The target is an actinomycete protein containing a mycothiol-dependent maleylpyruvate isomerase metal-binding domain. Its binding site is mostly helical, with hydrophobic side chains bordered by charged residues and loops.

Target sequence: MRGRTVSDPDELPVLAEATRYLFGSLLLVRGADLSAPTPCPDWDLRRLLFHVRTSLADAAAVLAARAPDPAPVPSDPVAAARSGIVDFLIASTALPTTGRWCEIRGRTLPAKTVVLVGAIEMTLHAWDIGQACRNDRPIPPEIASTLLWLSPPLARAGLAGQVFAEPLPVPATATPSDRLLALFGRRRPPG

Starting minibinder, with 65 residues and three helices: MTREERRRRLAREARAFAEALERHGEDSPETDRAVVRWWIALAEVAEENPEVARRLLRRIFLGER

Co-folded model of the target and the binder:
């Protein structure tokens, strides 16, 4: 354990914080909410929850360098989303990410980049879920600030347009939550 | 700490996180402490055997066997 220095502060890593935020959003979901619109323009909440599962399970498979787990996807959308989170967390923690590379859709990316994309996915969709449940829950500032600091290299590499929506302009008074949302194509509704 | 002890700790801490989240919400000192303890326990088991960690977490968060 003492030989691991790359990701070894005693503080809570941003992935664990994104997990807490996403699990919290999932607790809001009621059956009546599943048909509600989300900030993702063509998706209701049910569709978004299955997307969360698929996106995280695919990232987990990439990190583990193996085919996705063949176990059945839970039919309950919240359980499905939780299963994707579990798969991603296991894959993200099982092997060191330093110096390791992953293949995804014919591209080679650092494992740390795949983990970062997953953390962003978890955080943005945790916010989307809150919006669909009519619960305005800003992204916690510490998560938002950390991801903002890490995200510009990702956007410069062109990954934002391939994985996430195009950035929106942001006013000078924007909070870290608003800035992160805008960077990934989301606008908080007036209200 | 033995392998069995680490696995029992992971199961305990994951349940404690789930309970803290439901009882106190995500934005509480109790849940903050619980997620840290869970993360530490998860890292130790996942590094040893990720499939065991996966089964334990699926049982706790999904009700799988």
């Amino acid at each position: 354990m003492r030989g691991r220095t790359v990701s070894d502060p005693d503080e809570l890593p941003v992935l664990a914080e994104a997990t807490r935020y996403l699990f919290g959003s999932l607790l809001l979901v009621r059956g009546a909410d599943l048909s509600a619109p989300t900030p993702c323009p063509d998706w209701d909440l049910r569709r978004l929850l299955f997307h969360v599962r698929t996106s995280l399970a695919d990232a987990a498979a990439v990190l583990a360098a193996r085919a996705p787990d063949p176990a059945p996807v839970p039919s309950d959308p919240v359980a499905a989303a939780r299963s994707g989170i579990v798969d991603f967390l296991i894959a993200s923690t099982a092997l060191p990410t330093t110096g390791r590379w992953c293949e995804i859709r014919g591209r080679t990316l650092p494992a740390k980049t795949v983990v970062l994309v997953g953390a962003i996915e978890m955080t943005l969709h945790a916010w989307d879920i809150g919006q669909a449940c009519r619960n305005d829950r800003p992204i916690p500032p510490e998560i938002a600030s950390t991801l903002l600091w890490l995200s510009p290299p990702l956007a410069r590499a062109g990954l934002a347009g391939q994985v996430f929506a195009e950035p929106l302009p942001v006013p000078a008074t924007a909070t870290p939550s608003d800035r992160l949302l805008a960077l990934f194509g989301r606008r908080r509704p007036p209200g | 700490m033995t392998r069995e002890e680490r696995r029992r700790r992971l199961a305990r801490e994951a349940r404690a996180f789930a309970e803290a989240l439901e009882r106190h919400g995500e934005d509480s000192p109790e849940t903050d402490r619980a997620v840290v303890r869970w993360w530490i326990a998860l890292a130790e088991v996942a590094e040893e055997n990720p499939e065991v960690a996966r089964r334990l977490l699926r049982r706790i968060f999904l009700g799988e066997r």

All structures and effects described here are computational predictions, evaluated at the interface, and none is measured.

## Phe61Asn

The first mutant changes binder phenylalanine 61 to asparagine, removing a helix 3 ring that rests against target Phe23. Predicted affinity falls sharply, and no reliable binding mode emerges. A small polar amide probably cannot replace the contact between two aromatic rings.

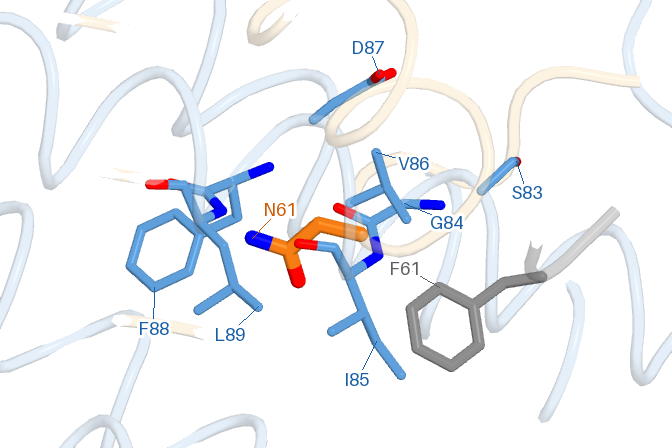
Phenylalanine 61 (gray) to asparagine (orange), overlaid on the earlier pose, with target residues Ser83 to Leu89 in blue. Throughout, dashed lines are the polar contacts of just the one model drawn; the text counts only contacts that most of the models share.

## Glu26Asn

Mutating glutamate 26 to asparagine alters a binder loop residue that has a backbone hydrogen bond to target Arg20 and a salt bridge to target Arg137. Predicted affinity is essentially unchanged, so the starting design remains the current lead. The hydrogen bond survives without the bridge, suggesting that the charge is dispensable.

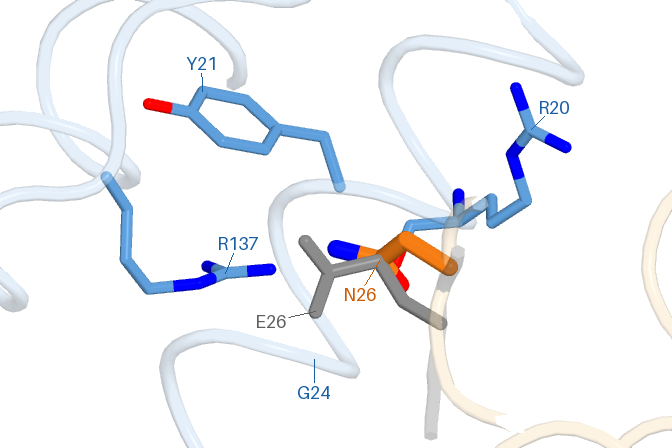
Glutamate 26 to asparagine, beside target Arg20 and Arg137.

## Leu21Trp

Binder Leu21, in helix 1, lies against target Phe23, Gly24 and Leu27. Changing leucine 21 to tryptophan brings a steep fall in predicted affinity. The binder can no longer be placed with confidence, perhaps because the indole is too large for this patch.

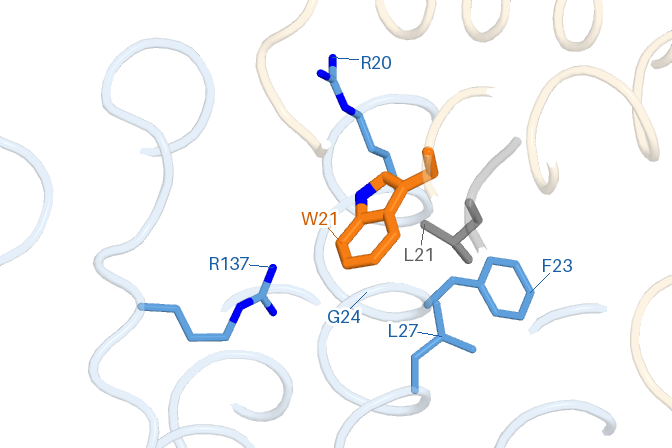
Leucine 21 to tryptophan, near target Phe23, Gly24 and Leu27.

## Leu21Gly

Mutating leucine 21 to glycine removes the binder side chain from that same patch. Again predicted affinity falls heavily, with no dependable complex. Glycine offers nothing to bury and may also loosen the helix.

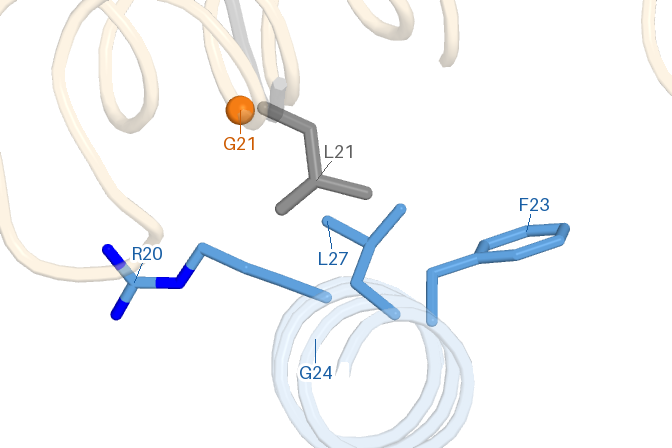
Leucine 21 to glycine, opposite target Phe23, Gly24 and Leu27.

## Leu57Pro

In binder helix 3, leucine 57 to proline replaces a residue touching target Val86. The fall in predicted affinity is large, and the binding mode becomes uncertain. Proline lacks a backbone amide hydrogen, so it probably distorts the helix as well as sacrificing packing.

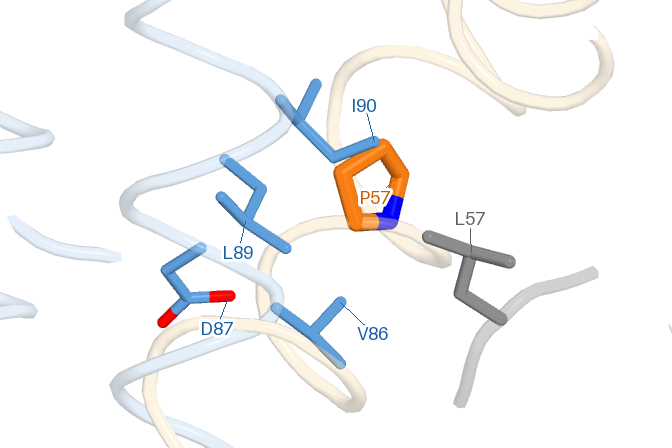
Leucine 57 to proline, overlaid on the earlier pose near target Val86 and Ile90.

## Ile40Arg

Isoleucine 40 to arginine changes a position in binder helix 2 that has no persistent target contact. Predicted affinity rises, and this mutant becomes the current lead. Arginine finds no steady partner either, so contacts do not explain the gain.

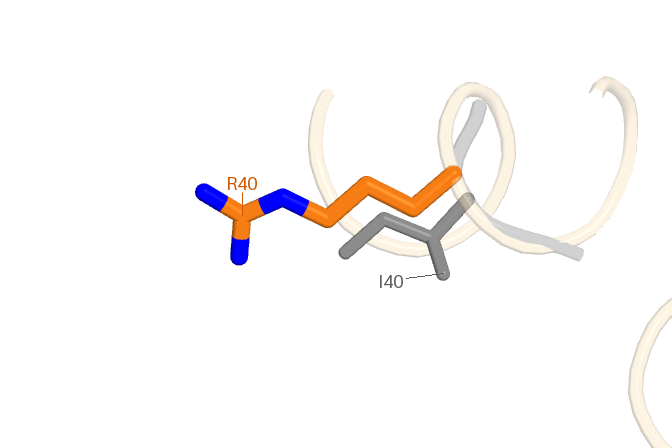
Isoleucine 40 to arginine, with no target residue close enough to show.

## Phe17Gly

Phenylalanine 17 to glycine removes a ring in binder helix 1 that lies against target Arg20 and Phe23. Predicted affinity falls far below that of the current lead. No convincing complex remains, plausibly through both lost packing and a more flexible helix.

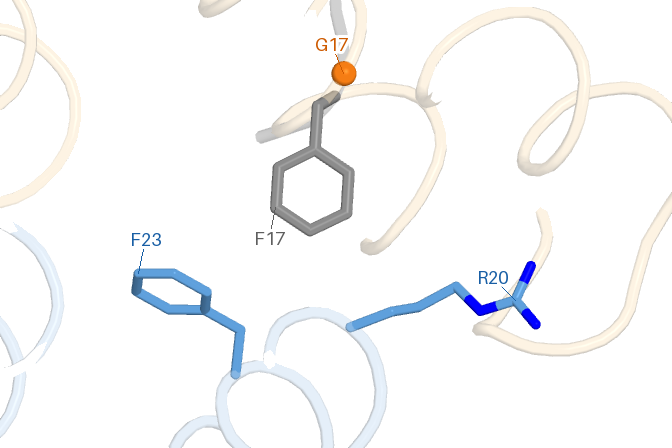
Phenylalanine 17 to glycine, beside target Arg20 and Phe23.

## Glu47Arg

In the current lead, Glu47 of binder helix 2 only grazes target Thr93 and Ala94. Changing glutamate 47 to arginine makes predicted affinity rise, and the mutation is carried forward. Arginine packs against target Ala94, and binder Ala53 and Arg54 reach target Ile90, while binder Ala46 and Pro50 lose contacts. The benefit may come from this shift in packing.

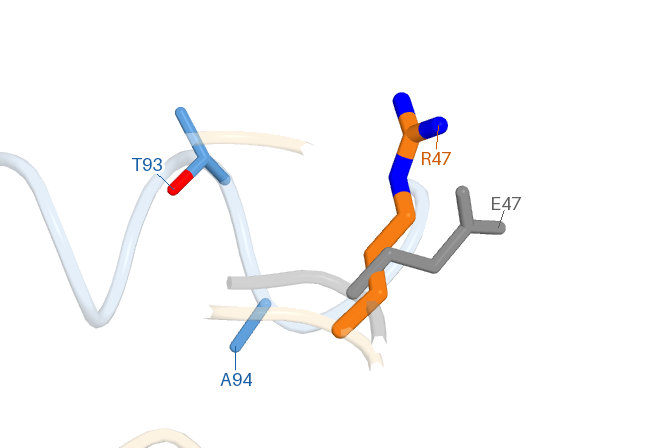
Glutamate 47 to arginine, near target Thr93 and Ala94.

## Glu26Leu

Glutamate 26 to leucine replaces the binder loop residue that touches target Arg20 and pairs with target Arg137. Predicted affinity falls steeply. Leucine keeps the backbone hydrogen bond and contacts target Gly24 and Arg137, but the salt bridge goes, as does some packing by binder Leu21, Leu42 and Ala53. Since asparagine is tolerated in the starting design, the likelier problem is a hydrophobic group in a polar setting rather than the missing charge.

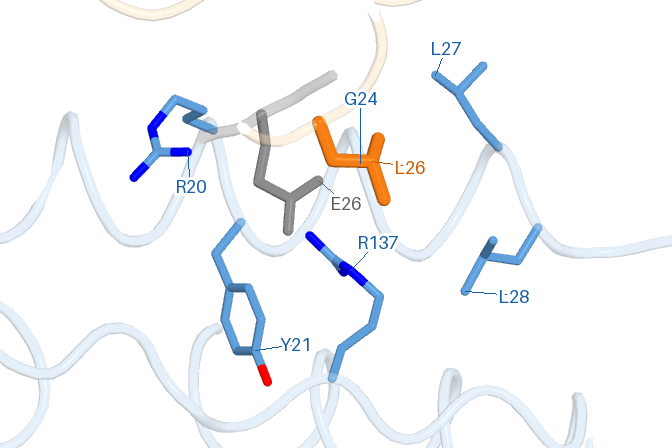
Glutamate 26 to leucine, among target Arg20, Gly24 and Arg137.

## Arg40Ile

Binder Arg40 now sits near the like charge of target Arg2. Reverting arginine 40 to isoleucine leaves predicted affinity about level, and arginine is retained. Isoleucine merely brushes target Met1, and arginine's earlier advantage is not evident in this background.

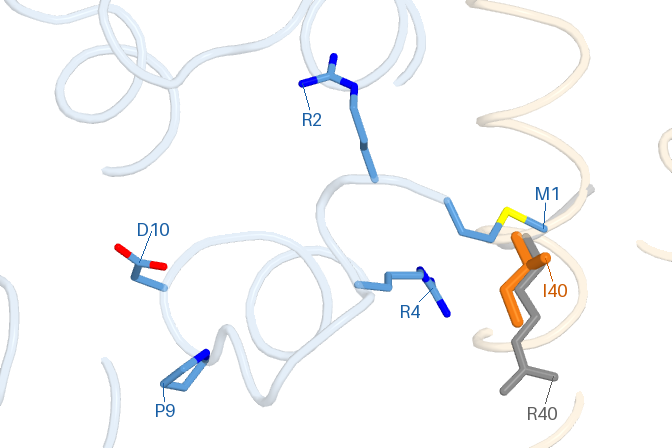
Arginine 40 to isoleucine, near target Met1 and Arg2.

## Leu21His

Leucine 21 to histidine alters the binder's contact with target Phe23, Gly24 and Leu27. Predicted affinity falls. Histidine still touches target Phe23 and Leu27 but loses Gly24, and binder Trp38, Leu42 and Ala53 also lose contacts. Together with tryptophan and glycine, this suggests that the patch prefers a medium-sized aliphatic side chain.

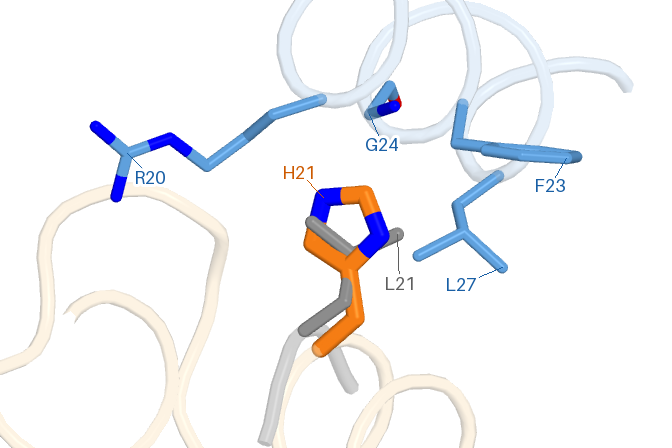
Leucine 21 to histidine, facing target Phe23, Gly24 and Leu27.

## Arg40Trp

Arginine 40 to tryptophan exchanges the binder's charge near target Arg2 for a large aromatic group. Predicted affinity hardly moves, and the current lead stands. The ring only skims target Ser7, consistent with a tolerant, peripheral position.

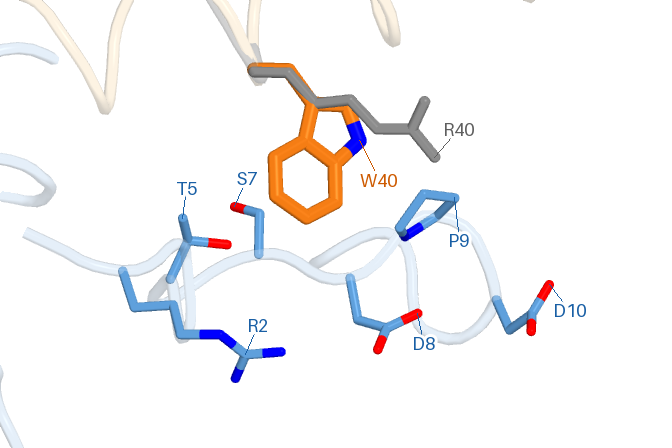
Arginine 40 to tryptophan, near target Arg2, Ser7 and Asp8.

## Trp39Leu

Binder Trp39, in helix 2, contacts target Leu15, Ala16, Leu89 and Thr93. On mutating tryptophan 39 to leucine, predicted affinity rises sharply, making this the current lead. Leucine gives up target Thr93, keeps the other partners and adds target Leu12. Binder Val35 now reaches target Thr19, and binder Arg40 forms a salt bridge with target Asp8. The smaller side chain may let helix 2 settle more closely.

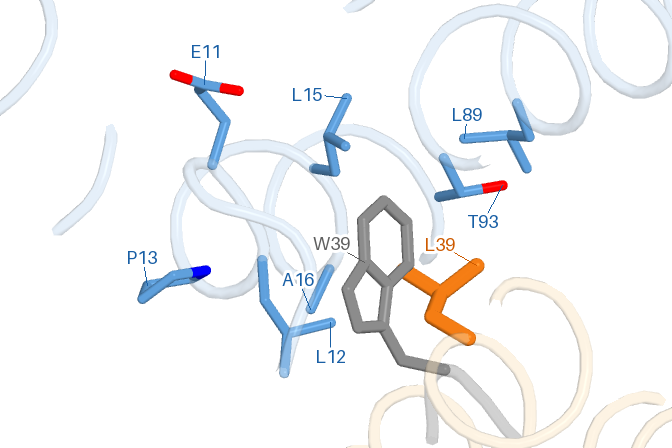
Tryptophan 39 to leucine, among target Leu12, Leu15, Ala16 and Leu89.

## Leu62Phe

Leucine 62 to phenylalanine enlarges a residue of binder helix 3 that meets target Ala79, Arg82 and Ser83. Predicted affinity holds steady, and leucine stays. The ring has the same partners, so its extra bulk apparently adds little.

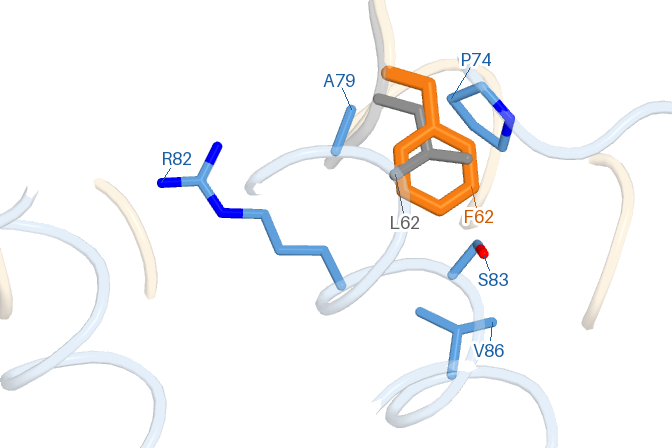
Leucine 62 to phenylalanine, beside target Ala79, Arg82 and Ser83.

## Arg47Met

Binder Arg47 now contacts target Val6 and Ala94 and hydrogen bonds to the backbone of target Ser7 and Thr93. Changing arginine 47 to methionine has little effect on predicted affinity and is not adopted. Methionine keeps only a glancing contact with target Ala94. The hydrogen bonds may contribute little, or a restored salt bridge between binder Arg54 and target Asp87 may compensate.

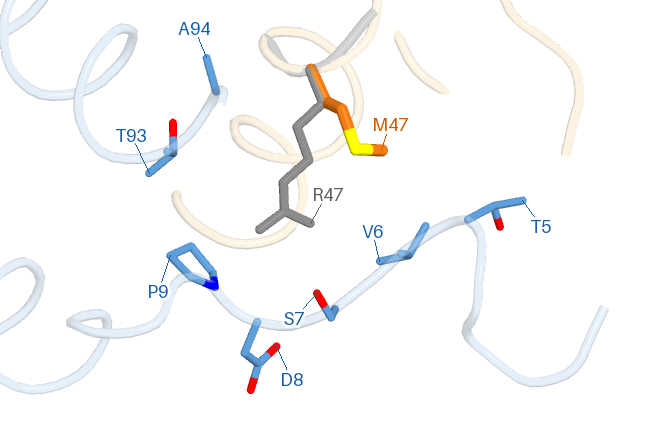
Arginine 47 to methionine, with target Val6, Ser7, Thr93 and Ala94.

## Pro50Phe

Proline 50 to phenylalanine replaces a residue in binder helix 3 that scarcely reaches target Ile90. Predicted affinity is much the same, and proline remains. The ring packs against target Ala64, Arg66, Ile90 and Ala91, so added contacts alone do not ensure a gain.

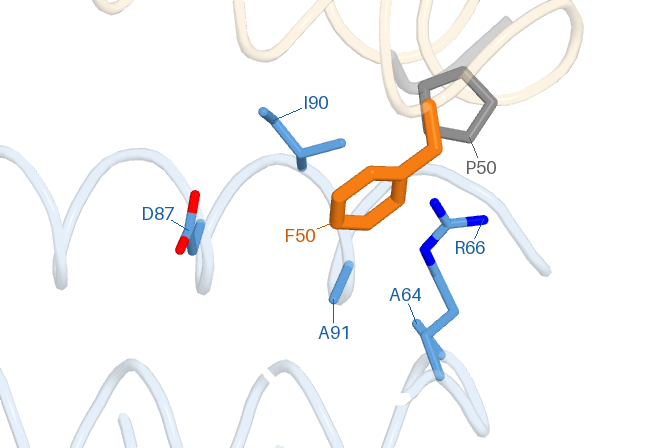
Proline 50 to phenylalanine, near target Ala64, Arg66, Ile90 and Ala91.

## Arg54Ile

Binder Arg54, in helix 3, touches target Ile90 and forms a salt bridge with target Asp69. Mutating arginine 54 to isoleucine produces no clear change in predicted affinity, and the current lead is kept. Isoleucine preserves the contact with target Ile90, while a salt bridge between binder Arg58 and target Asp87 may offset the one lost.

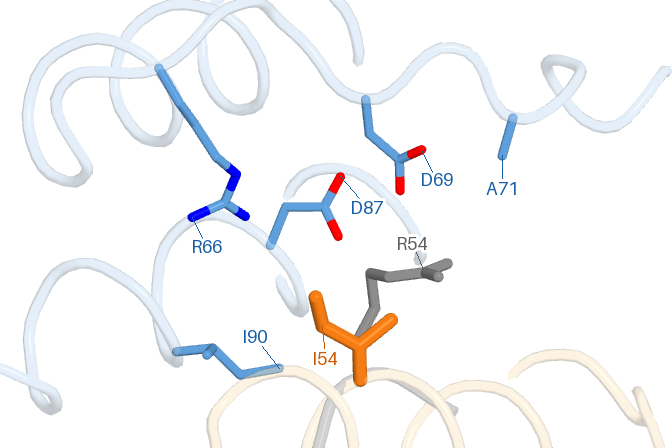
Arginine 54 to isoleucine, near target Asp69, Asp87 and Ile90.

## The resulting design

The best design combines isoleucine 40 to arginine, glutamate 47 to arginine and tryptophan 39 to leucine. Its predicted affinity is far above that of the start, and its interface is modelled with confidence.

Final sequence: MTREERRRRLAREARAFAEALERHGEDSPETDRAVVRWLRALAEVARENPEVARRLLRRIFLGER

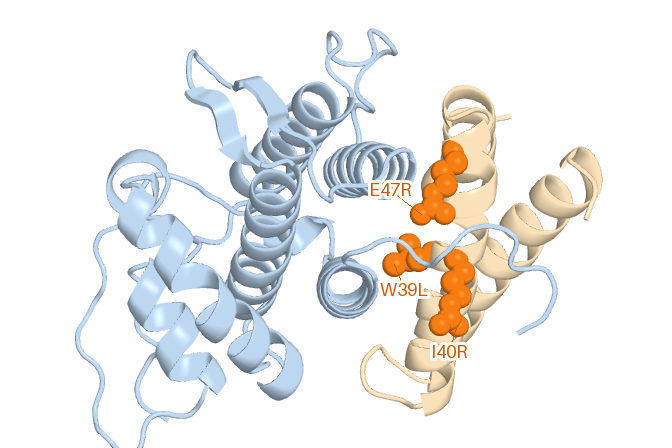
The final complex, with the target pale blue, the binder pale orange and the side chains that differ from the start as orange spheres.

The predictions favor a binder whose hydrophobic side chains fit the target's helices closely. Binder Phe17, Leu21 and Phe61 gather around target Phe23, and binder Leu57 covers target Val86 and Ile90. Every replacement tried at these binder positions lowers predicted affinity, although most are drastic changes. Aromatic rings are thus favored at 17 and 61, and leucine at 21 and 57. At binder position 39, leucine is strongly preferred to tryptophan. Binder Trp38 and Leu42 also pack against the target but are untested.

The periphery is more permissive. In the binder, position 26 favors a polar residue, and 62 accepts leucine or phenylalanine. Arginine is preferred to glutamate at 47, where methionine does about as well, and the benefit of arginine at 40 appears to depend on the background. Positions 50 and 54 tolerate the hydrophobic replacements tried. The predictions argue against glycine or proline at the central helical contacts, bulky or polar groups at 21, a small polar residue at 61, and leucine at 26.